# Side-chain swaps in a minibinder against a Sphingobacterium lipocalin-like protein

The target was a lipocalin-like domain-containing protein from Sphingobacterium.

Target sequence: MVLLLLVACCAKVSAQEIDAAGLIGVWKLERSGFIEEGKEVIKDFDACRLSRNFVFRSDNTVDYTYYEGNLDTCYVAEVETYQWRLEGDTLMLDSRGYFGYYLLQMDEKGNLRMEAVKEESTATGDEMLDKMLNTVHFDVYRKQSKPVSCADCRVVLKL

Starting binder: NLLDIFEEMLEEEGDENDPEVREQRELARRLIKFTKKEKKEAGGNASKETLDLVRELVMKLIWLFPDFVEPHISGSQVPDLVEEYLNN

Predicted complex (target, then binder):
Amino acid sequence: MVLLLLVACCAKVSAQEIDAAGLIGVWKLERSGFIEEGKEVIKDFDACRLSRNFVFRSDNTVDYTYYEGNLDTCYVAEVETYQWRLEGDTLMLDSRGYFGYYLLQMDEKGNLRMEAVKEESTATGDEMLDKMLNTVHFDVYRKQSKPVSCADCRVVLKL
Amino acid sequence: NLLDIFEEMLEEEGDENDPEVREQRELARRLIKFTKKEKKEAGGNASKETLDLVRELVMKLIWLFPDFVEPHISGSQVPDLVEEYLNN
């Protein structure tokens, strides 16, 4: 009797752990923002910019498709390929020796929050520029079963 | 070049009563000033640290205010535009 109760309690206290296998797949941008004076500020993106996406692969590569523009003129500005590694909740993206570090969290809906890791800096000596450098950015992604496209966009080639 | 692009951004009309428009324009002015200083100090040979810092500043401006900046510069152009400006 007691053992069954302990098993039930353990099953209900499952943490949303982030592991490498769970990361594999296609992740579409759900929202993007930053933290300003302790408050989250959500950027007003349309469907074009919300088509930005990661494709994480089991060979430790990841592609990021960077849509820019608006619904009427929507284009892929860049497809960047990174090597990725996950240590605990910290994702490391490596682009030709430039490392980006992100704290990952899963929300209750199974969406992935990626928050950029940045040390505070006074690199320019200008208060306003250094504040901009130190802004903490975050993105939230939703897992997809299919490649991402923008059905509501006029997608064009960037010349 | 990068400087010409920033100057075009500043020539665009905006609602000067909007605090966000004022912030965007002030950041651009300060970035122009900083970048000009870094170009002068670099003397045609900008360090990796200077290139990376200026690239990061421009990318942050794009990230924070994409409607202000993206009509003039895409993120994919930034690394080359910065290097071209600072080293020429």

Nothing was measured in a laboratory: the structures were predicted, and each effect was judged from the computed interface.

## I62R

Swapping Ile62 on the binder's third helix for arginine made the modelled interaction stronger. The isoleucine had only grazed the target's Tyr66. Arginine lay against that ring, hydrogen-bonded to the tyrosine and formed a salt bridge with target Glu68. Its longer reach probably accounted for the gain, which came even though binder Pro66 lost touch with target Arg49, and binder Ser76 with target Glu78. This variant became the incumbent.

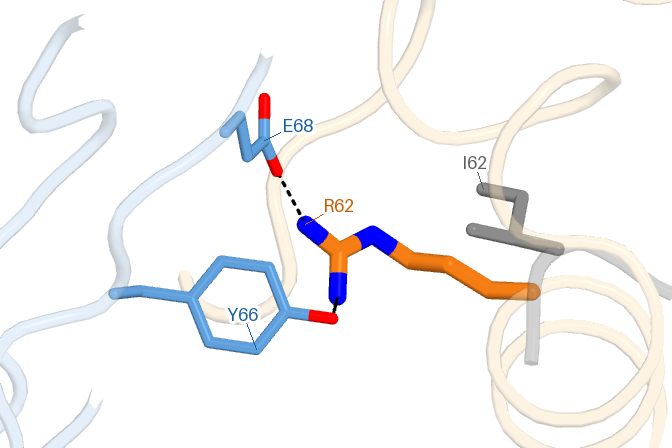
I62R, with the old side chain in gray, the new one in orange, and target Tyr66 and Glu68 in blue. Dashes in these pictures mark polar contacts in a single prediction; the discussion ignores those that don't recur across predictions.

## R62W+L64Q

With tryptophan replacing the new Arg62 and glutamine replacing Leu64 on the same helix, the modelled interface improved. Trp62 stayed against target Tyr66 but gave up the hydrogen bond and salt bridge. Gln64 kept the leucine's contact with target Phe34 and traded target Met132 for Thr135, to which it also hydrogen-bonded. Nearby, binder Lys60 recovered a bond to the backbone of target Leu133.

Either aromatic packing or the well-placed amide could have helped, but their effects were not separated. Both swaps were carried forward in the new incumbent.

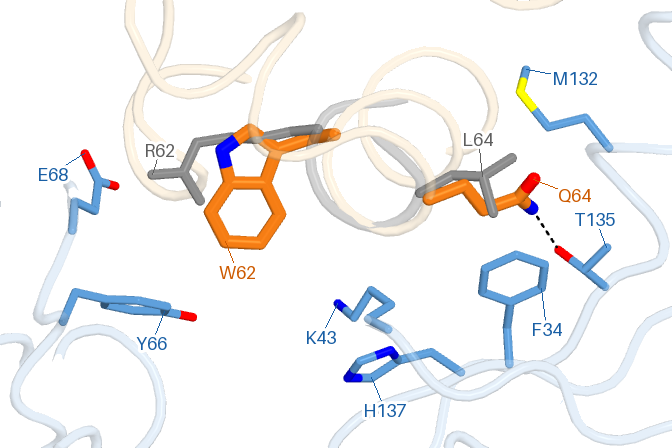
R62W+L64Q among target residues including Phe34, Tyr66, Glu68, Met132 and Thr135.

## K60L

Leucine in place of Lys60, on helix 3, weakened the modelled interaction. The lysine had done two jobs, resting on target Met132 and Leu133 while donating hydrogen bonds to the backbone of Leu133 and Thr135. Leucine kept the nonpolar contacts and added target His137, but its side chain had no donor. Binder Gln64 also lost its bond to Thr135. Those polar losses apparently outweighed a salt bridge gained between binder Glu56 and target Lys118, and Lys60 stayed.

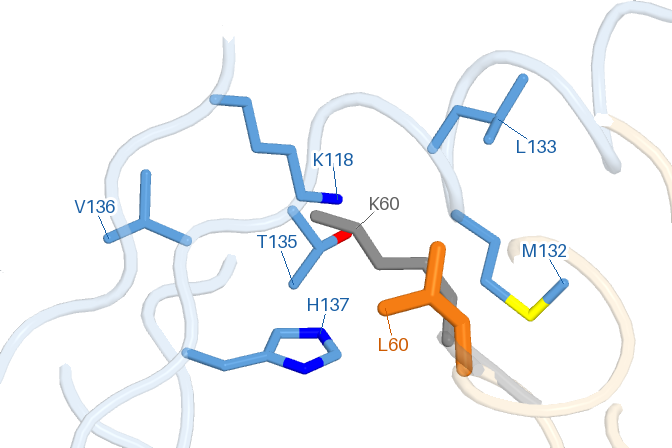
K60L with target Lys118, Met132, Leu133, Thr135 and His137.

## W63S+Q64L

When Trp63 became serine and Gln64 reverted to leucine, the modelled interface deteriorated sharply. Ser63 retained the backbone hydrogen bond to target Lys43 and made new bonds to Lys43 and His137, but the indole's packing against that histidine was gone. Leu64 touched target Phe34, Met132 and His137, with no bond to Thr135. Farther away, binder Pro79 left target Tyr98. The loss could not be assigned to either helix 3 swap alone, and neither was kept.

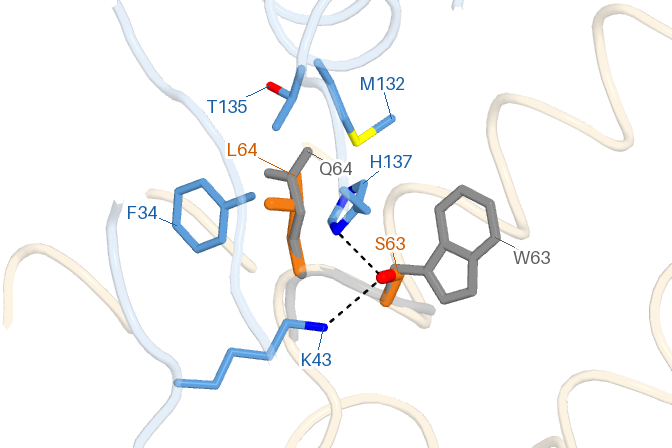
W63S+Q64L beside target Phe34, Lys43, Met132, Thr135 and His137.

## S76D

The modelled interaction got weaker with aspartate replacing Ser76 on the binder's fifth helix. The serine had hydrogen-bonded to target Glu78 and Glu80. Aspartate still touched Glu78, but it made neither bond and brought a negative charge up to an acidic patch, so repulsion was a likely cause. The contact between binder Pro79 and target Tyr98 also disappeared. The incumbent kept its serine.

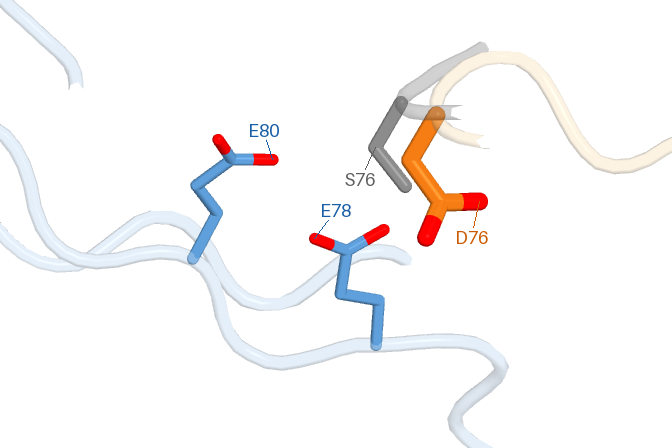
S76D next to target Glu78 and Glu80.

## L53Q

Changing Leu53 on helix 3 to glutamine left the modelled interaction far weaker. Leucine had nestled against target Thr124 and Leu133, whereas glutamine found no steady partner, and the whole binder shifted. Binder Leu27, Glu56 and Leu57 lost their respective contacts with target Met128, Leu133 and Leu129. New contacts, such as binder Leu31 with target Leu129 and binder Met59 with target Tyr98, did not compensate. Leu53 thus looked like a hydrophobic anchor for the pose, and it was retained.

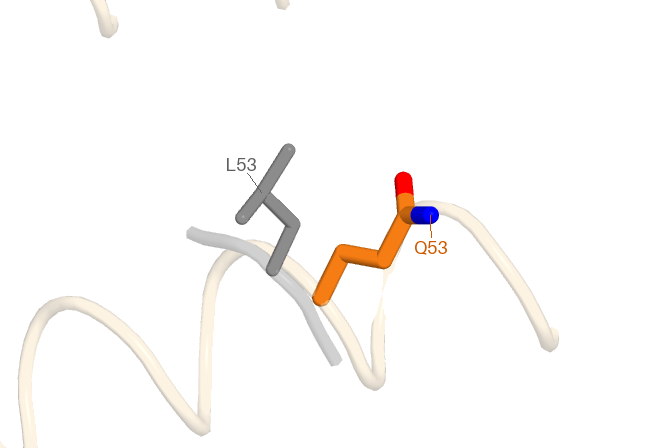
L53Q, with the old binder laid onto the new pose and no target residue close enough to be drawn.

## Q64W

Tryptophan at binder position 64 caused a large deterioration of the modelled interface. Like the glutamine, it touched target Phe34 and Thr135 and hydrogen-bonded to the threonine, and it reached target Met132 as well. The contacts therefore did not explain the result. The rigid indole may have fitted awkwardly, but that was only a guess, and Gln64 remained.

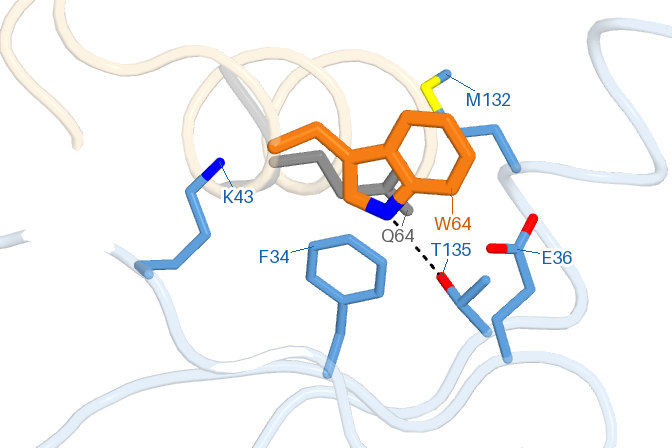
Q64W with target Phe34, Glu36, Lys43, Met132 and Thr135.

## P66Q+S76N

This variant put glutamine at Pro66 on helix 4 and asparagine at Ser76, and the modelled interaction weakened. The proline had leaned on target Lys43 and Phe45. Glutamine kept only Phe45 of that pair and added a hydrogen bond to target Arg52. Asn76 bonded to target Glu78 but no longer to Glu80, and binder Lys60 lost its packing against target Leu133. Each swap gave something up, so either could have been responsible. Both were dropped.

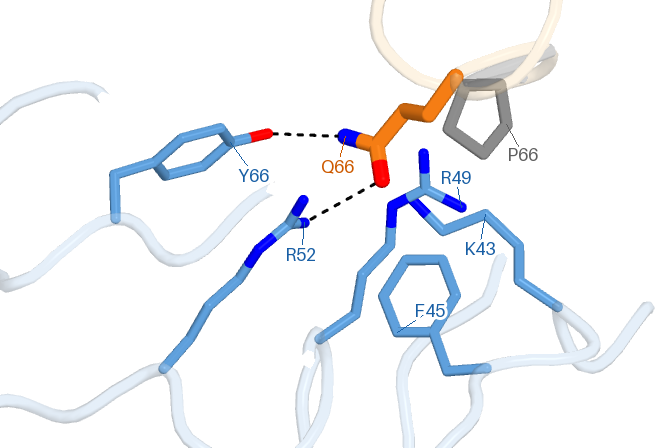
P66Q amid target Lys43, Phe45, Arg49, Arg52 and Tyr66.

## R30K+Q64F

Lysine for Arg30 on helix 2, together with phenylalanine for Gln64, left the modelled interface about as it was. Lys30 reproduced the arginine's salt bridge to target Asp126 and its contacts with target Met128 and Leu129. Phe64 sat against target Phe34, Met132 and Thr135 without the glutamine's hydrogen bond.

Other contacts moved in both directions. Binder Lys48, for example, gained a bond to the backbone of target Gly97, while binder Ser76 lost its bond to target Glu78. Gains and losses may have cancelled, and the incumbent stood.

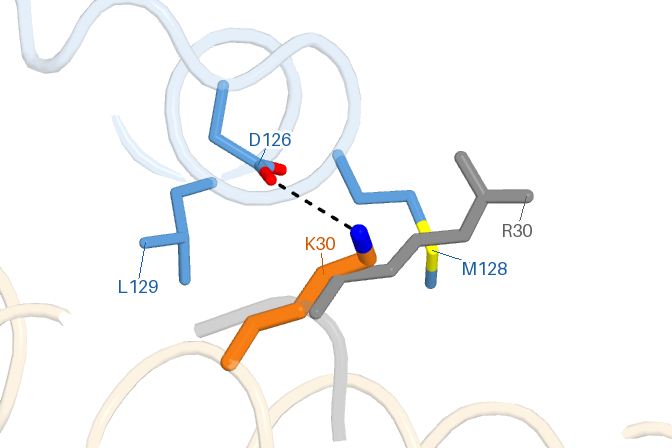
R30K alongside target Asp126, Met128 and Leu129.

## R30L

The modelled interface deteriorated when Arg30 alone was changed to leucine. The new side chain still touched target Asp126, Met128 and Leu129, but it offered the aspartate no salt bridge. Covering a carboxylate without giving it a polar partner probably carried a cost. Added contacts from binder Leu53 to target Ala123 and from binder Ser76 to target Glu78 did not rescue the variant, which was set aside.

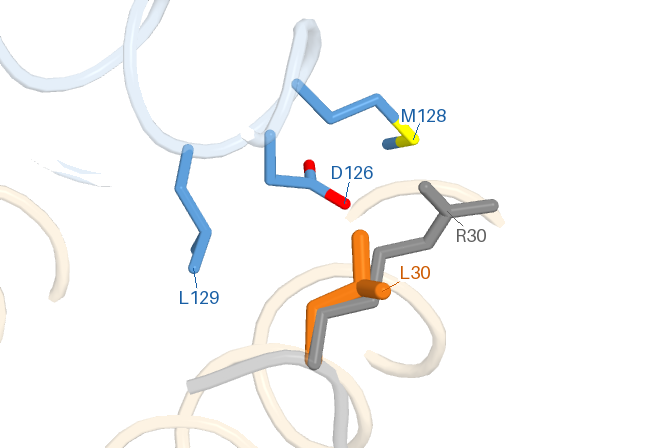
R30L facing target Asp126, Met128 and Leu129.

## R30N+W63S

Pairing asparagine at binder position 30 with serine at 63 made little difference to the modelled interaction. Asn30 lost target Met128 but kept Leu129 and replaced the salt bridge to Asp126 with a hydrogen bond, suggesting that a neutral polar partner could serve there. Ser63 bonded to target Lys43 and gave up the contact with His137.

Since W63S was tolerated here, suspicion for the earlier W63S+Q64L loss moved toward Leu64 or that particular combination. The incumbent was unchanged.

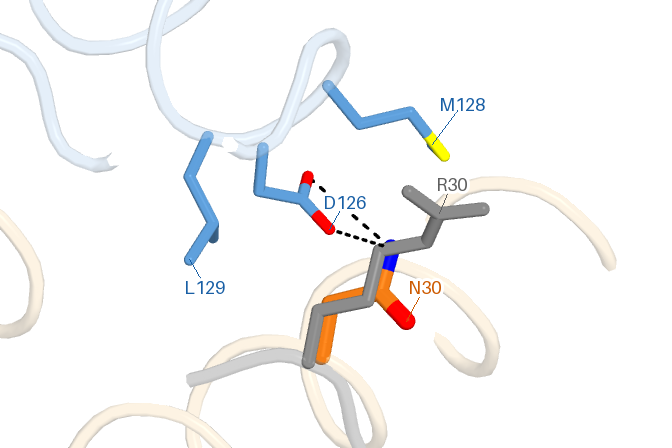
R30N near target Asp126, Met128 and Leu129.

## L3I+E38K

The modelled interaction held roughly steady with isoleucine for Leu3 on helix 1 and lysine for Glu38 on helix 2. Neither position had a lasting contact with the target before or after, which probably explained why even a charge reversal was tolerated. Binder Trp63 picked up a hydrogen bond to the backbone of target Gly33, with no evident benefit. The swaps were not carried forward.

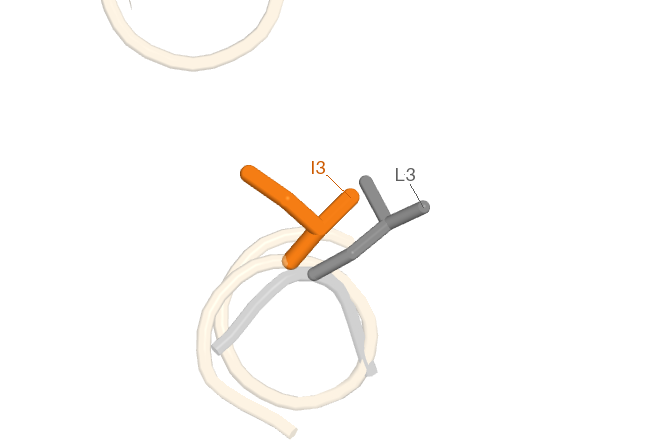
L3I, with no target residue near enough to be drawn.

## E70D+D80E

Shortening Glu70 on helix 4 to aspartate while lengthening Asp80 on helix 5 to glutamate made the modelled interaction much weaker. Asp70 preserved the salt bridges to target Arg49 and Arg52 and still lay near the like-charged target Glu68. Asp80 had only brushed target Tyr98, and Glu80 made no consistent contact. Such small changes did not account for so large a loss. The shorter acid may have bridged the arginines with poorer geometry, but it was never tested alone. The pair was rejected.

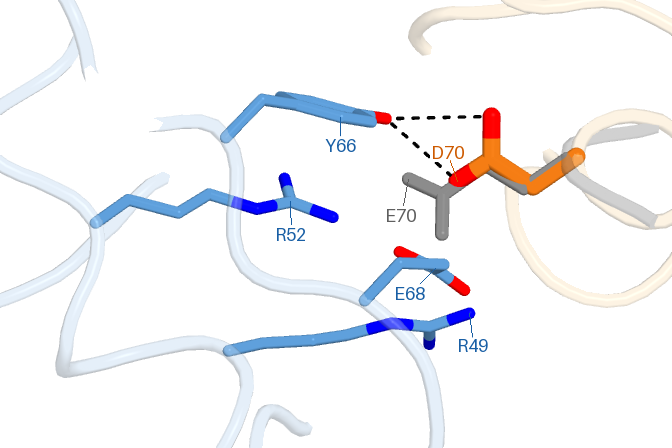
E70D with target Arg49, Arg52, Tyr66 and Glu68.

## E70K

With lysine in place of binder Glu70, the modelled interface deteriorated severely. The salt bridges to target Arg49 and Arg52 vanished, and a positive charge now sat close to Arg52. Lysine did pair with target Glu68 and touch target Tyr66, while binder Pro66 came away from target Phe45. Satisfying the two arginines appeared to matter far more than satisfying the neighbouring glutamate, and Glu70 stayed.

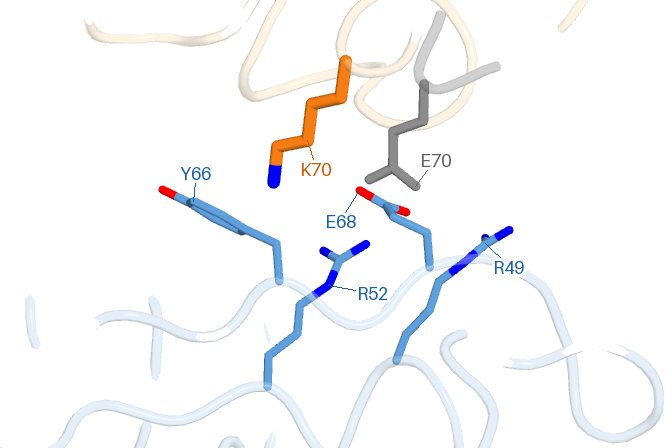
E70K among target Arg49, Arg52, Tyr66 and Glu68.

## L61F+Q64F

Phenylalanines at both Leu61 and Gln64 on helix 3 greatly weakened the modelled interaction. Phe61 met target Met132, as leucine had. Phe64 contacted target Phe34, Met132, Thr135 and His137 but lacked the hydrogen bond to Thr135. Because Q64F had been tolerated alongside R30K, the likelier cause was Phe61 or the crowding of two rings around the same methionine, although the contacts alone did not establish this. Neither swap was adopted.

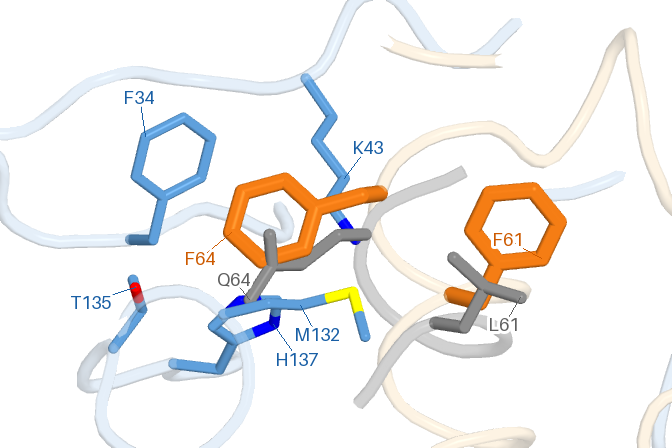
L61F+Q64F beside target Phe34, Lys43, Met132, Thr135 and His137.

## E56N+S76H

Asparagine for Glu56 on helix 3 and histidine for Ser76 left the modelled interface essentially level with the incumbent's. Asn56 touched target Leu133 just as the glutamate had. His76 rested against target Glu78 without the serine's hydrogen bonds, and binder Lys60 lost its bond to the Leu133 backbone. The serine's bonds thus seemed replaceable, perhaps because the imidazole supplied packing without a negative charge. The incumbent remained in place.

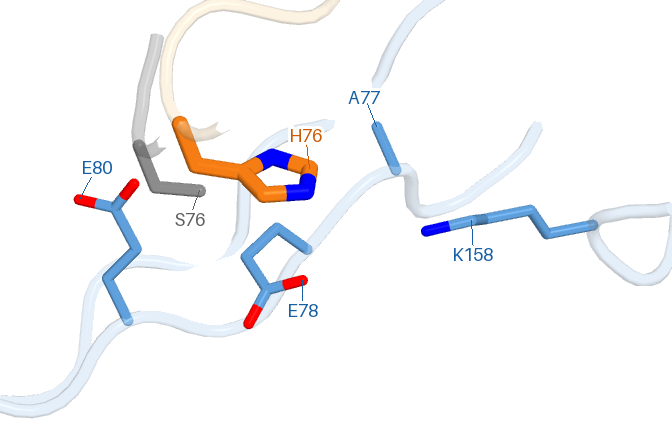
S76H with target Ala77, Glu78, Glu80 and Lys158.

## R55Y+S76G

A weaker modelled interaction followed the swaps of Arg55 on helix 3 to tyrosine and Ser76 to glycine. The arginine had made glancing contact with target Tyr98, and the tyrosine found no regular partner. Gly76 only skimmed target Glu78, Glu80 and Arg96, and binder Lys60 again lost its bond to the backbone of target Leu133. Glycine offered neither serine's hydroxyl nor histidine's packing and may have loosened helix 5, though Tyr55 could have contributed too. Both swaps were discarded.

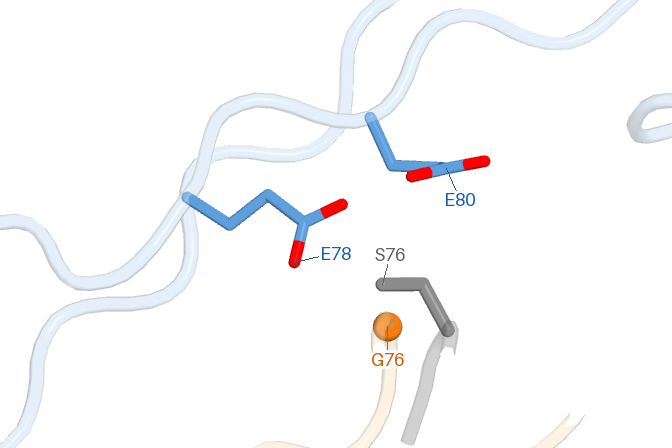
S76G opposite target Glu78 and Glu80.

## W63R

Replacing binder Trp63 with arginine produced no appreciable change in the modelled interaction. Arginine kept the contact with target His137 and added a hydrogen bond to it, while the backbone bond to target Lys43 was lost. One polar contact may simply have stood in for another. With nothing gained overall, the incumbent kept Trp63.

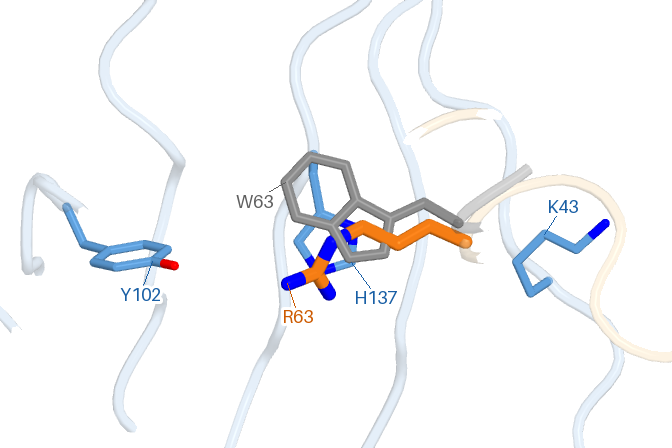
W63R near target Lys43, Tyr102 and His137.

## The best design and what the target favored

The best design was the incumbent established by R62W+L64Q. It differed from the start by I62W+L64Q, its interface was confidently predicted, and its modelled interaction was far stronger than the starting binder's.

Final binder: NLLDIFEEMLEEEGDENDPEVREQRELARRLIKFTKKEKKEAGGNASKETLDLVRELVMKLWWQFPDFVEPHISGSQVPDLVEEYLNN

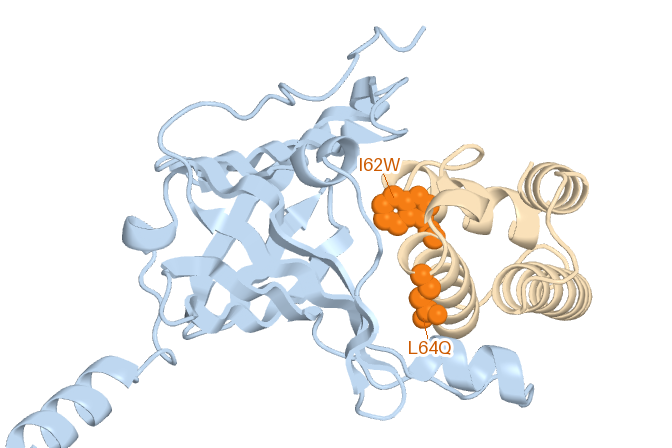
The whole final complex, with the target in pale blue, the binder in pale orange and the I62W+L64Q side chains as orange spheres.

The predictions favored a hydrophobic face, built from binder Leu27, Phe34, Leu53, Leu57 and Leu61, against the target's helical Met128, Leu129, Met132 and Leu133. Around it they favored matched polar groups on the binder: Lys60 for the target backbone at Leu133 and Thr135, Glu70 for target Arg49 and Arg52, and a cation or hydrogen-bond donor at position 30 for target Asp126. Binder Trp62 against target Tyr66 and binder Gln64 bonded to target Thr135 were favored as a pair. Position 63 was more permissive, and serine, or possibly histidine, suited position 76 beside the target's Glu78 and Glu80.

The single swaps to avoid, by these predictions, were a polar side chain at binder position 53, a purely hydrophobic one at 30 or 60, tryptophan at 64, a positive charge at 70 and a negative charge at 76. Phenylalanine at 61, leucine at 64, aspartate at 70 and glycine at 76 also looked unfavorable, though each was judged only alongside another swap.